The binder covers a mostly helical face of its target, a four-helix bundle copper-binding protein from Bacteroidota. Two target helices and the loop between them make up this surface, with leucines, isoleucines and alanines along the middle and charged or polar side chains around the edges.

Target sequence: MVNEKYKSCIDACNACIVSCKSCQKMCTQMDAKKMARCIQLCKECVSICRASSQLMTLDSESATAICKECAIICTKCAEECNKHDMADCKKCATACLKTAMLCNEM

Starting minibinder, 81 residues: EEPSSSSRIISLVKDIIDELRSRGANPEISRDIIGSLIKLLFFLFRSEDDSEEEEDADDDDDAAADLGLDADQFIVLLRLA

Structure prediction before any mutation:
Amino acid sequence: MVNEKYKSCIDACNACIVSCKSCQKMCTQMDAKKMARCIQLCKECVSICRASSQLMTLDSESATAICKECAIICTKCAEECNKHDMADCKKCATACLKTAMLCNEM
Amino acid sequence: EEPSSSSRIISLVKDIIDELRSRGANPEISRDIIGSLIKLLFFLFRSEDDSEEEEDADDDDDAAADLGLDADQFIVLLRLA
């Protein structure tokens, strides 16, 4: 049974995964060495968003705690992505900030 | 003073593993969750090093799953190695 308050955060995490994967691929194709920090943070963001989404779906005791860590990582990812003018990076930053906001409200 | 994100996440992974085992969660879902968290720790350790070591773990998104379901053993090995 999924609590209604988790629904928005789960949806945000899933959207963030899609945006971060797209941004990661584009950064790798452009210049993986120059974009290495953006790629790294996108990988971190995908990993924690995936775990957070699944834990919230299970109504895990740890959902709130892992979401706090998710918010921290998503905020760092958004800050890094905003340094770049590419559309995929801006979309990723927007998705990550929404996810961070919703995770912090839990 | 402030523990690093990787230290906090290691503690949470231990708690999550215990919870998943205790509630008898679906093994496939449990593997996916634990695998994602181990992958995250791998990326975080790489980021904190900043040493430009040639570590090539990004071509294997399931590297943590390949290391097995003993995620708590993996975490202990990372800390002791």
């Amino acid at each position: 049974m999924v609590n209604e308050k988790y629904k928005s955060c789960i949806d945000a995490c899933n959207a963030c995964i899609v945006s971060c994967k797209s941004c990661q691929k584009m950064c790798t194709q452009m210049d993986a060495k120059k974009m290495a920090r953006c790629i790294q943070l996108c990988k971190e963001c995908v990993s924690i968003c995936r775990a957070s989404s699944q834990l919230m779906t299970l109504d895990s005791e740890s959902a709130t705690a892992i979401c706090k860590e998710c918010a921290i990582i998503c905020t760092k990812c958004a800050e890094e992505c905003n340094k770049h003018d590419m559309a995929d990076c801006k979309k990723c930053a927007t998705a990550c900030l929404k996810t961070a906001m919703l995770c912090n409200e839990m | 003073e402030e523990p690093s994100s990787s230290s906090r996440i290691i503690s949470l992974v231990k708690d999550i593993i215990d919870e998943l085992r205790s509630r008898g969660a679906n093994p496939e879902i449990s593997r996916d969750i634990i695998g994602s968290l181990i992958k995250l720790l791998f990326f975080l350790f790489r980021s904190e090093d900043d040493s430009e070591e040639e570590e090539d773990a990004d071509d294997d998104d399931d590297a943590a799953a390949d290391l097995g379901l003993d995620a708590d053993q993996f975490i202990v090995l990372l800390r002791l190695a």

The binder meets this face with its first two helices. All structures and binding changes here come from computer prediction, and nothing is measured in the lab. Each trial edits the best design so far, called the reference, and edited positions always belong to the binder.

## Trial 1: positions 5, 7 and 47

The binder with Ser5→Gln + Ser7→Glu + Ser47→Ala is predicted to outbind the starting design. Ser5, early in helix 1, only grazes target Glu69. The longer Gln hydrogen-bonds to that residue's side chain and backbone and packs against target Ile73. Glu7 and Ala47 make no lasting contact, though a close approach of like charges, binder Arg46 and target Lys43, disappears. Gln5's reach is a plausible source of the gain, and all three edits enter the reference.

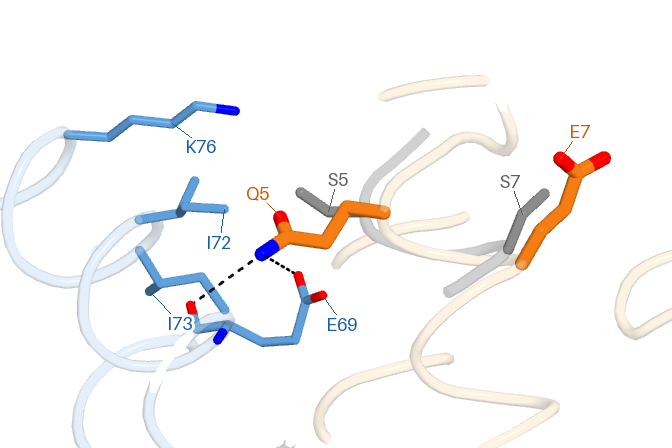
Ser5→Gln and Ser7→Glu with target Glu69, Ile72, Ile73 and Lys76, showing old side chains in gray, new ones in orange and target residues in blue. The close-ups each come from a single predicted structure, whose polar contacts are dashed; the text follows the consensus of the predictions, so the two can differ.

## Trial 2: positions 16, 33 and 40

The modelled interface after Ile16→His + Ile33→Asn + Leu40→Val is far less stable, with no reliable placement of the binder. In the reference, Ile16 on helix 1 rests on target Leu55 and Ser62. On helix 2, Ile33 meets target Gln54 and Leu55, while Leu40 covers target Glu44, Ile48 and Ile73. Making two of these polar and shortening the third probably undermines the nonpolar centre.

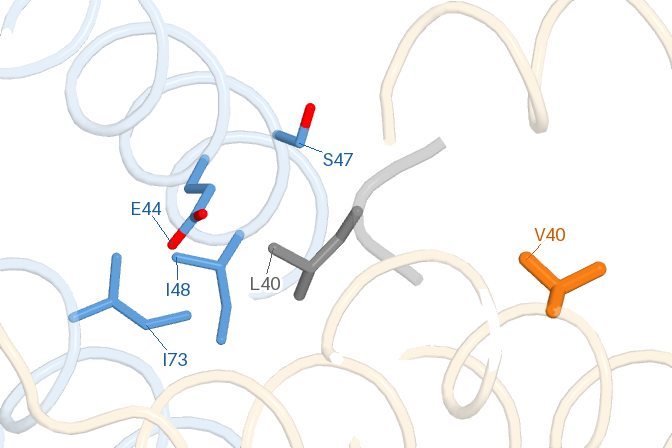
Leu40→Val, laid onto the earlier design's pose, with target Glu44, Ser47, Ile48 and Ile73.

## Trial 3: positions 12, 19 and 44

Leu12→Glu + Glu19→Ala + Leu44→Val sharply weakens predicted binding and leaves the pose uncertain. Leu12 normally sits on target Ala65 and Ile66, an awkward place for a charge. Ala19 cannot reproduce Glu19's hydrogen bonds to target Ser60 and the Glu61 backbone, and Val44 shortens a side chain lying against target Glu44. Any of these could contribute.

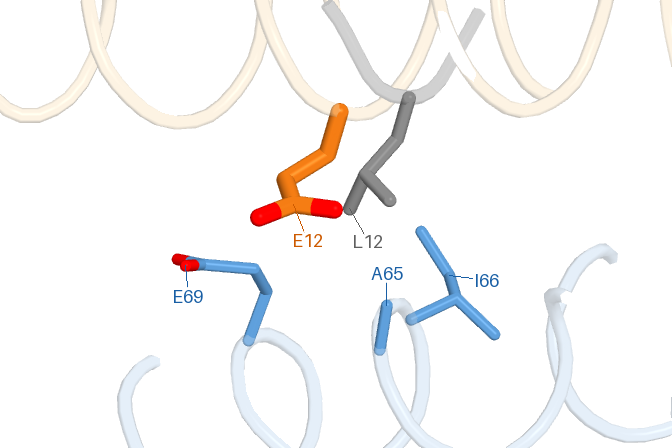
Leu12→Glu with target Ala65, Ile66 and Glu69.

## Trial 4: positions 12, 33, 39 and 40

The binder with Leu12→Phe + Ile33→Thr + Lys39→Gln + Leu40→Met is expected to fall far short of the reference, and no dependable pose emerges. Lys39 only brushes target Ser47, so the three packing positions are likelier causes. Phe may crowd target Ala65 and Ile66, Thr offers target Leu55 less nonpolar surface, and Met changes the shape presented to target Ile48.

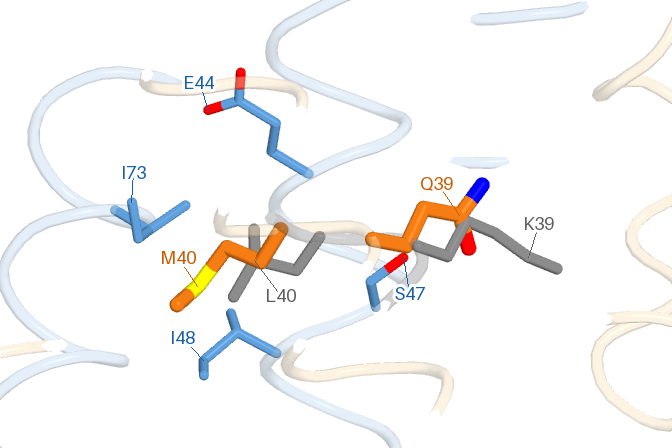
Leu40→Met and Lys39→Gln with target Glu44, Ser47, Ile48 and Ile73.

## Trial 5: positions 16, 33 and 40

After Ile16→Thr + Ile33→Asn + Leu40→His, the computed interface is much less stable and the binder's position is unresolved. All three replacements bring polar groups to where the reference covers target Leu55, Ile48 and Ile73. Burying such groups without hydrogen-bond partners is usually costly, which may explain the result.

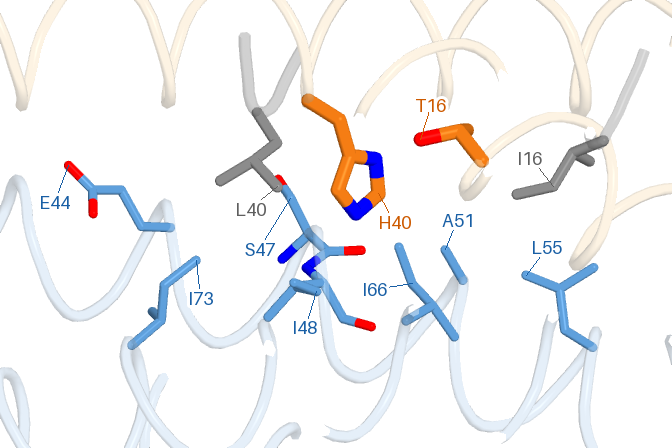
Leu40→His and Ile16→Thr, laid onto the earlier design's pose, with target Glu44, Ser47, Ile48, Ala51, Leu55, Ile66 and Ile73.

## Trial 6: positions 5, 8 and 43

Gln5→Asn + Arg8→Asn + Phe43→Ser weakens predicted binding. Both asparagines hydrogen-bond to target Glu69, but Asn5 misses its backbone and target Ile73, and Asn8 cannot keep arginine's salt bridge. Ser43, late in helix 2, gains a hydrogen bond to target Glu44 while giving up Phe43's contacts with target Gln40 and Lys43. The new bonds apparently do not repay the lost reach and charge.

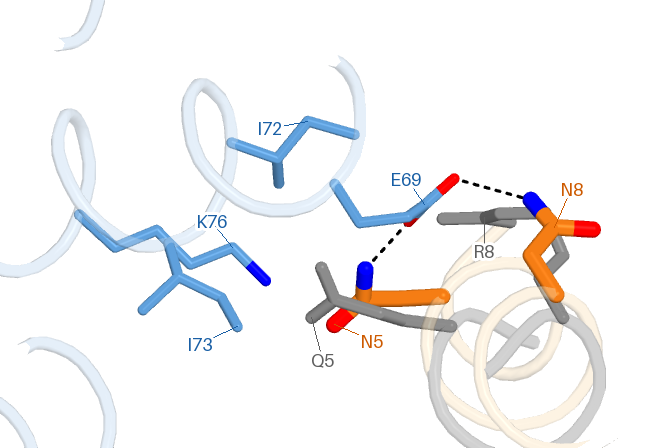
Gln5→Asn and Arg8→Asn with target Glu69, Ile72, Ile73 and Lys76.

## Trial 7: positions 16, 19, 29 and 39

The binder with Ile16→Arg + Glu19→Ala + Ile29→Phe + Lys39→Arg is predicted to underperform the reference badly, without a convincing pose. Ile29 and Lys39 have only glancing contacts to lose. More suspect are the long, charged Arg16 where isoleucine packs on target Leu55, and the removal of the side chain that bonds to the target loop at Ser60 and Glu61.

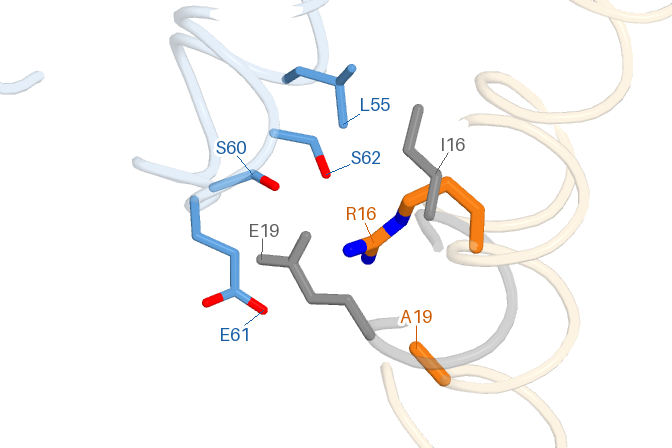
Ile16→Arg and Glu19→Ala with target Leu55, Ser60, Glu61 and Ser62.

## Trial 8: positions 39, 52 and 78

The interface after Lys39→Leu + Glu52→Ser + Leu78→Glu is predicted to be about as stable as before. Leu39 skims target Ser47 just as lysine does. Position 52 in a loop and position 78 in helix 4 make no lasting target contact either way, which fits the unchanged outcome. The edits are not kept.

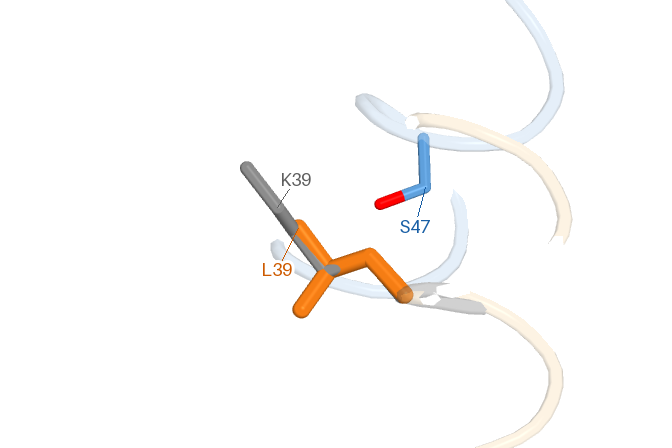
Lys39→Leu with target Ser47.

## Trial 9: positions 5, 8 and 20

Gln5→Asn + Arg8→Lys + Leu20→Met lowers predicted affinity. Asn5 loses glutamine's hydrogen bonds to target Glu69 and its packing on target Ile73. Lys8 still lies against Glu69 but forms no salt bridge, so positive charge alone seems insufficient here. Met20 packs on target Leu58, which Leu20 only grazes, but binder Arg23 loses its own packing there.

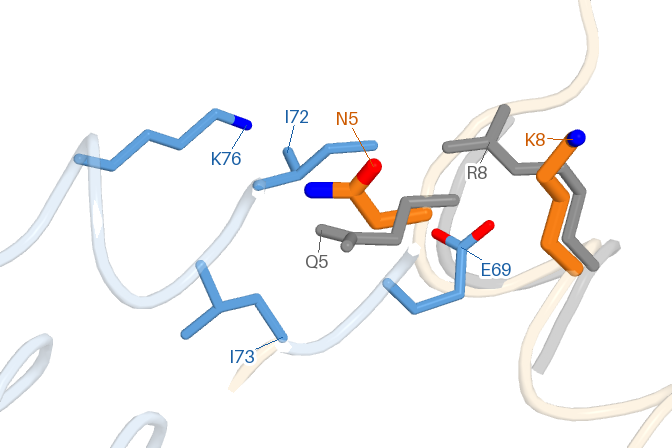
Gln5→Asn and Arg8→Lys with target Glu69, Ile72, Ile73 and Lys76.

## Trial 10: positions 12, 40 and 43

The binder with Leu12→Val + Leu40→Ala + Phe43→Ala trails the reference in predicted binding. Val12 keeps target Ala65 and Ile66 as partners. Ala40 touches target Ser47 and Ile48 but no longer reaches Glu44 or Ile73. Ala43 retains the backbone hydrogen bond to target Gln40 and loses the packing on target Lys43. The smaller side chains probably fill the interface less well.

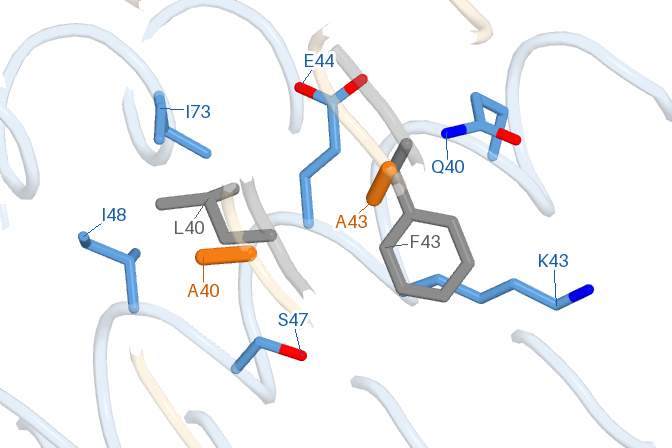
Leu40→Ala and Phe43→Ala with target Gln40, Lys43, Glu44, Ser47, Ile48 and Ile73.

## Trial 11: positions 2, 32, 36 and 43

The modelled interface after Glu2→Pro + Asp32→Ser + Ser36→Asp + Phe43→Leu is more stable. On helix 2, Ser32 hydrogen-bonds to target Gln54, which Asp32 merely rests against. Asp36 turns a faint contact into packing on target Ser47 and Arg50, with a salt bridge to the arginine. Leu43 keeps phenylalanine's contacts and also packs on target Gln40, although binder Leu44 loses touch with target Glu44. Pro2 has no lasting target contact. The charge pairing is an attractive explanation, but no edit is isolated, and all four join the reference.

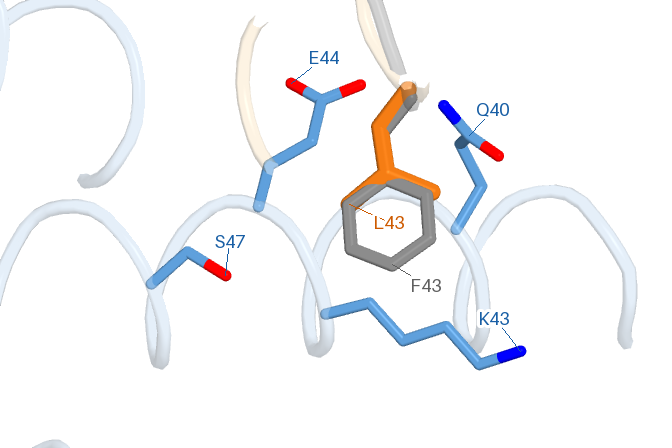
Phe43→Leu with target Gln40, Lys43, Glu44 and Ser47.

## Trial 12: positions 15, 29 and 40

Asp15→Glu + Ile29→Met + Leu40→Thr has little effect on predicted binding. Thr40 gives up target Glu44 and Ile73, but stays on Ile48 and hydrogen-bonds to its backbone and to target Ser47. Met29 gains packing on target Leu58, while Glu15, like aspartate, just brushes target Ser62. Gains and losses may cancel, and a small polar residue seems tolerable at position 40 when it finds partners. The reference stays as it is.

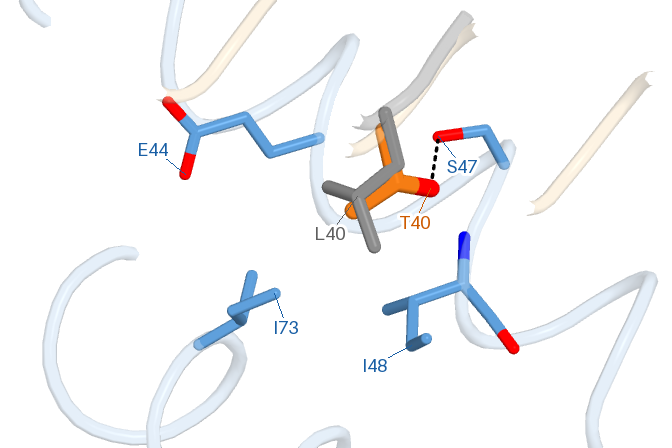
Leu40→Thr with target Glu44, Ser47, Ile48 and Ile73.

## Trial 13: positions 9, 16 and 23

The binder with Ile9→Pro + Ile16→Leu + Arg23→Tyr is predicted to bind far worse than the reference and has no trustworthy pose. Proline may distort helix 1 where Ile9 packs on target Glu69. Tyr23 replaces an arginine that hydrogen-bonds to the backbone of target Leu58. In this company, the result says little about the conservative change at position 16.

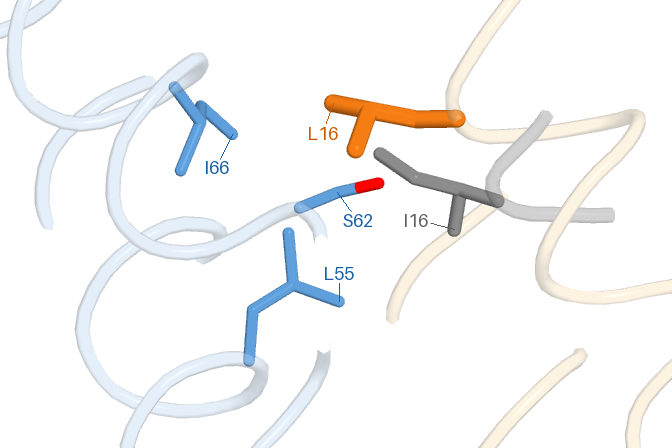
Ile16→Leu with target Leu55, Ser62 and Ile66.

## Trial 14: positions 16, 19, 33 and 59

After Ile16→Val + Glu19→Arg + Ile33→Glu + Asp59→Glu, the computed interface is much less stable and the docking is uncertain. Arg19 might seem a good match for target Glu61, but the original glutamate bonds to that residue's backbone and to target Ser60, an acceptor role arginine is ill suited to. Val16 and Glu33 also reduce the nonpolar cover for target Leu55. Binder Asp59 has no lasting contact to lose.

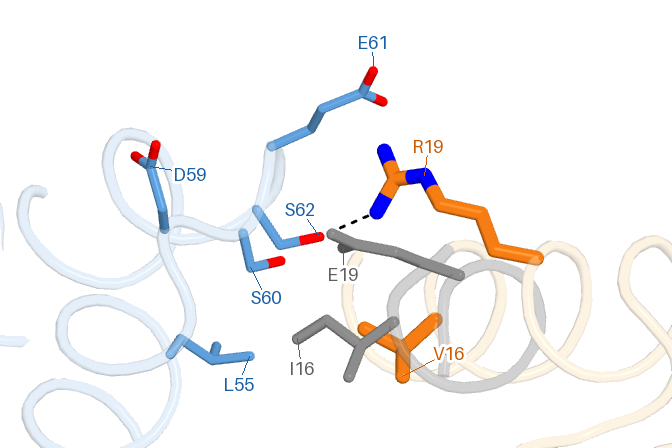
Glu19→Arg and Ile16→Val with target Leu55, Asp59, Ser60, Glu61 and Ser62.

## Trial 15: positions 24, 25 and 69

Gly24→Lys + Ala25→Ile + Leu69→Met improves predicted binding. In the loop after helix 1, Ala25 has no lasting target contact, whereas the larger Ile25 packs against target Leu58. Lys24 and Met69 do not engage the target. Extending the nonpolar contact is the likeliest explanation, though indirect effects are possible, and all three edits are carried forward.

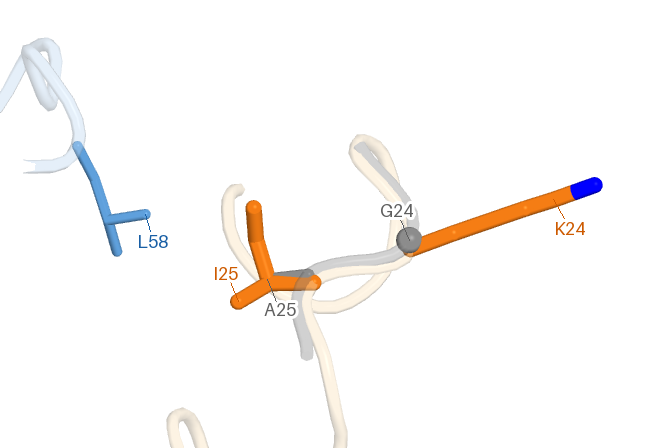
Ala25→Ile and Gly24→Lys with target Leu58.

## Trial 16: positions 16, 19 and 23

The binder with Ile16→Phe + Glu19→Val + Arg23→Tyr is expected to bind far more weakly than the reference. Phe16 still packs on target Leu55 and Ser62. Val19, however, loses hold of target Ser60 and Glu61, and Tyr23 only grazes target Leu58, without the backbone hydrogen bond. This points to the polar grip around the target loop, though Phe16 could also fit poorly.

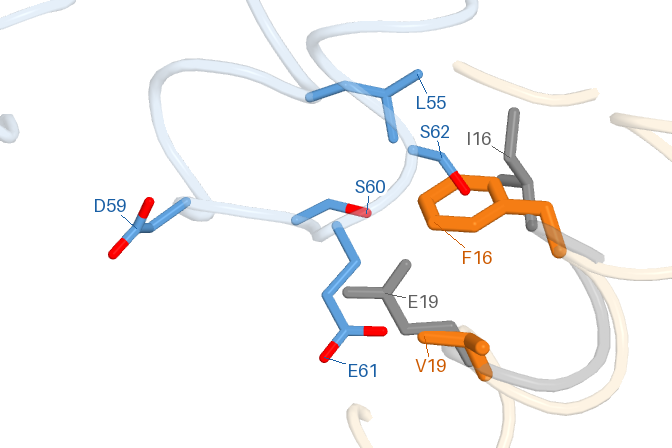
Ile16→Phe and Glu19→Val with target Leu55, Asp59, Ser60, Glu61 and Ser62.

## Trial 17: positions 8, 19 and 39

The interface after Arg8→Ala + Glu19→Gln + Lys39→Ala is predicted to be far less stable. Ala8 loses the salt bridge and most of the contact with target Glu69. Gln19 hydrogen-bonds to target Ser60 and Ser62 but no longer to the Glu61 backbone. Position 39 remains marginal, so the drop probably reflects one or both changes on helix 1.

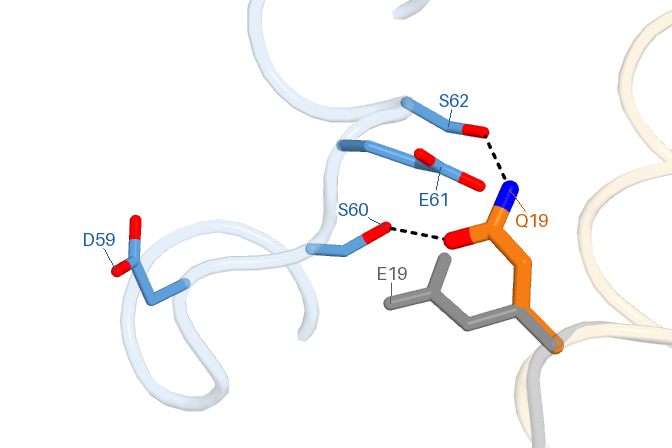
Glu19→Gln with target Asp59, Ser60, Glu61 and Ser62.

## Trial 18: positions 8, 12, 16 and 23

Arg8→Lys + Leu12→Ile + Ile16→Pro + Arg23→Ile greatly weakens predicted binding, and the binder cannot be placed reliably. Proline in the middle of helix 1 probably disrupts the segment facing target Leu55 and Ser62. The side chain of Ile23 cannot hydrogen-bond to target Leu58, and the other edits alter the partners of target Glu69, Ala65 and Ile66.

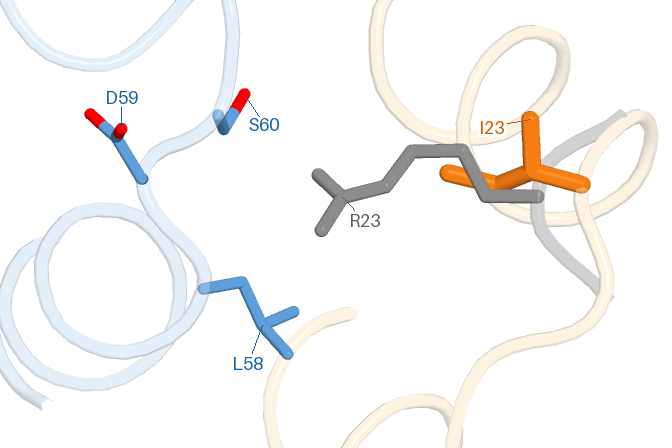
Arg23→Ile, laid onto the earlier design's pose, with target Leu58, Asp59 and Ser60.

## Trial 19: positions 33, 43 and 54

The binder with Ile33→Ala + Leu43→Ile + Glu54→Ala underperforms the reference in the prediction. Ala33 still touches target Gln54 and Leu55, with less bulk, and adds a backbone hydrogen bond to Gln54. Ile43 packs on target Gln40, Lys43 and Glu44 but loses the backbone bond to Gln40. Binder position 54 makes no lasting contact. With some packing gained elsewhere, the contacts only partly explain the decline.

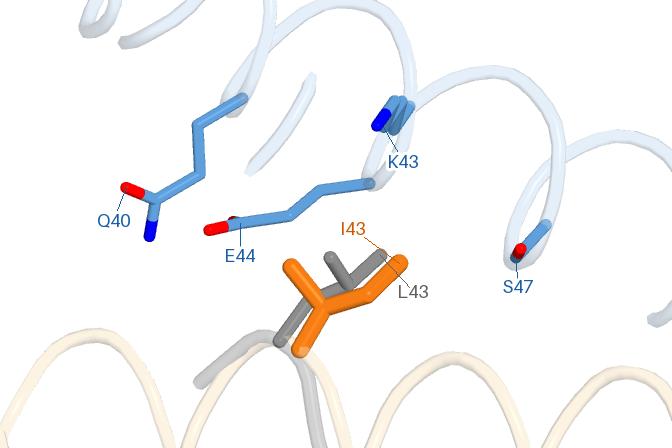
Leu43→Ile with target Gln40, Lys43, Glu44 and Ser47.

## What the predictions favor

The best design comes from trial 15 and combines the edits of trials 1, 11 and 15. Its modelled interface is confident, and it is predicted to bind far better than the start.

Final sequence: EPPSQSERIISLVKDIIDELRSRKINPEISRSIIGDLIKLLFLLFRAEDDSEEEEDADDDDDAAADLGMDADQFIVLLRLA

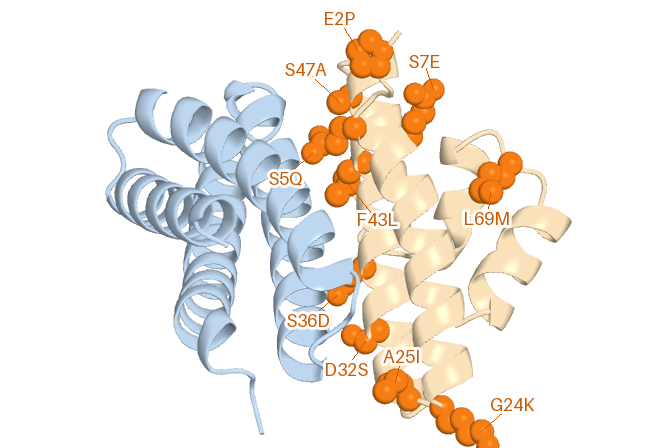
The whole final complex, with the target in pale blue, the binder in pale orange and side chains that differ from the start as orange spheres.

The predictions favor a nonpolar centre, with binder Leu12, Ile16, Ile33, Leu37 and Leu40 covering the target's Ala51, Leu55, Ala65, Ile66, Ile48 and Ile73. Ile25 extends this to target Leu58, and Leu43 lies against target Lys43 and Glu44. Position 40 shows some latitude, since a hydrogen-bonded threonine is tolerated alongside other edits.

Around that centre, they favor polar side chains with the reach to meet specific partners. On helix 1, these are Gln5 and Arg8 for target Glu69, Glu19 for target Ser60 and the Glu61 backbone, and Arg23 for the target Leu58 backbone. On helix 2, Ser32 pairs with target Gln54 and Asp36 with target Arg50. The unedited loop residue Asp56 also forms a salt bridge with target Lys43 in the final model.

The changes to avoid are charges or unpaired polar groups in the centre, shrinking several packing residues together, proline within helix 1, and shorter side chains at positions 5 and 8. Every variant that replaces Ile16, Glu19 or Arg23 fares much worse in the predictions, so these are best kept, although none is tested alone.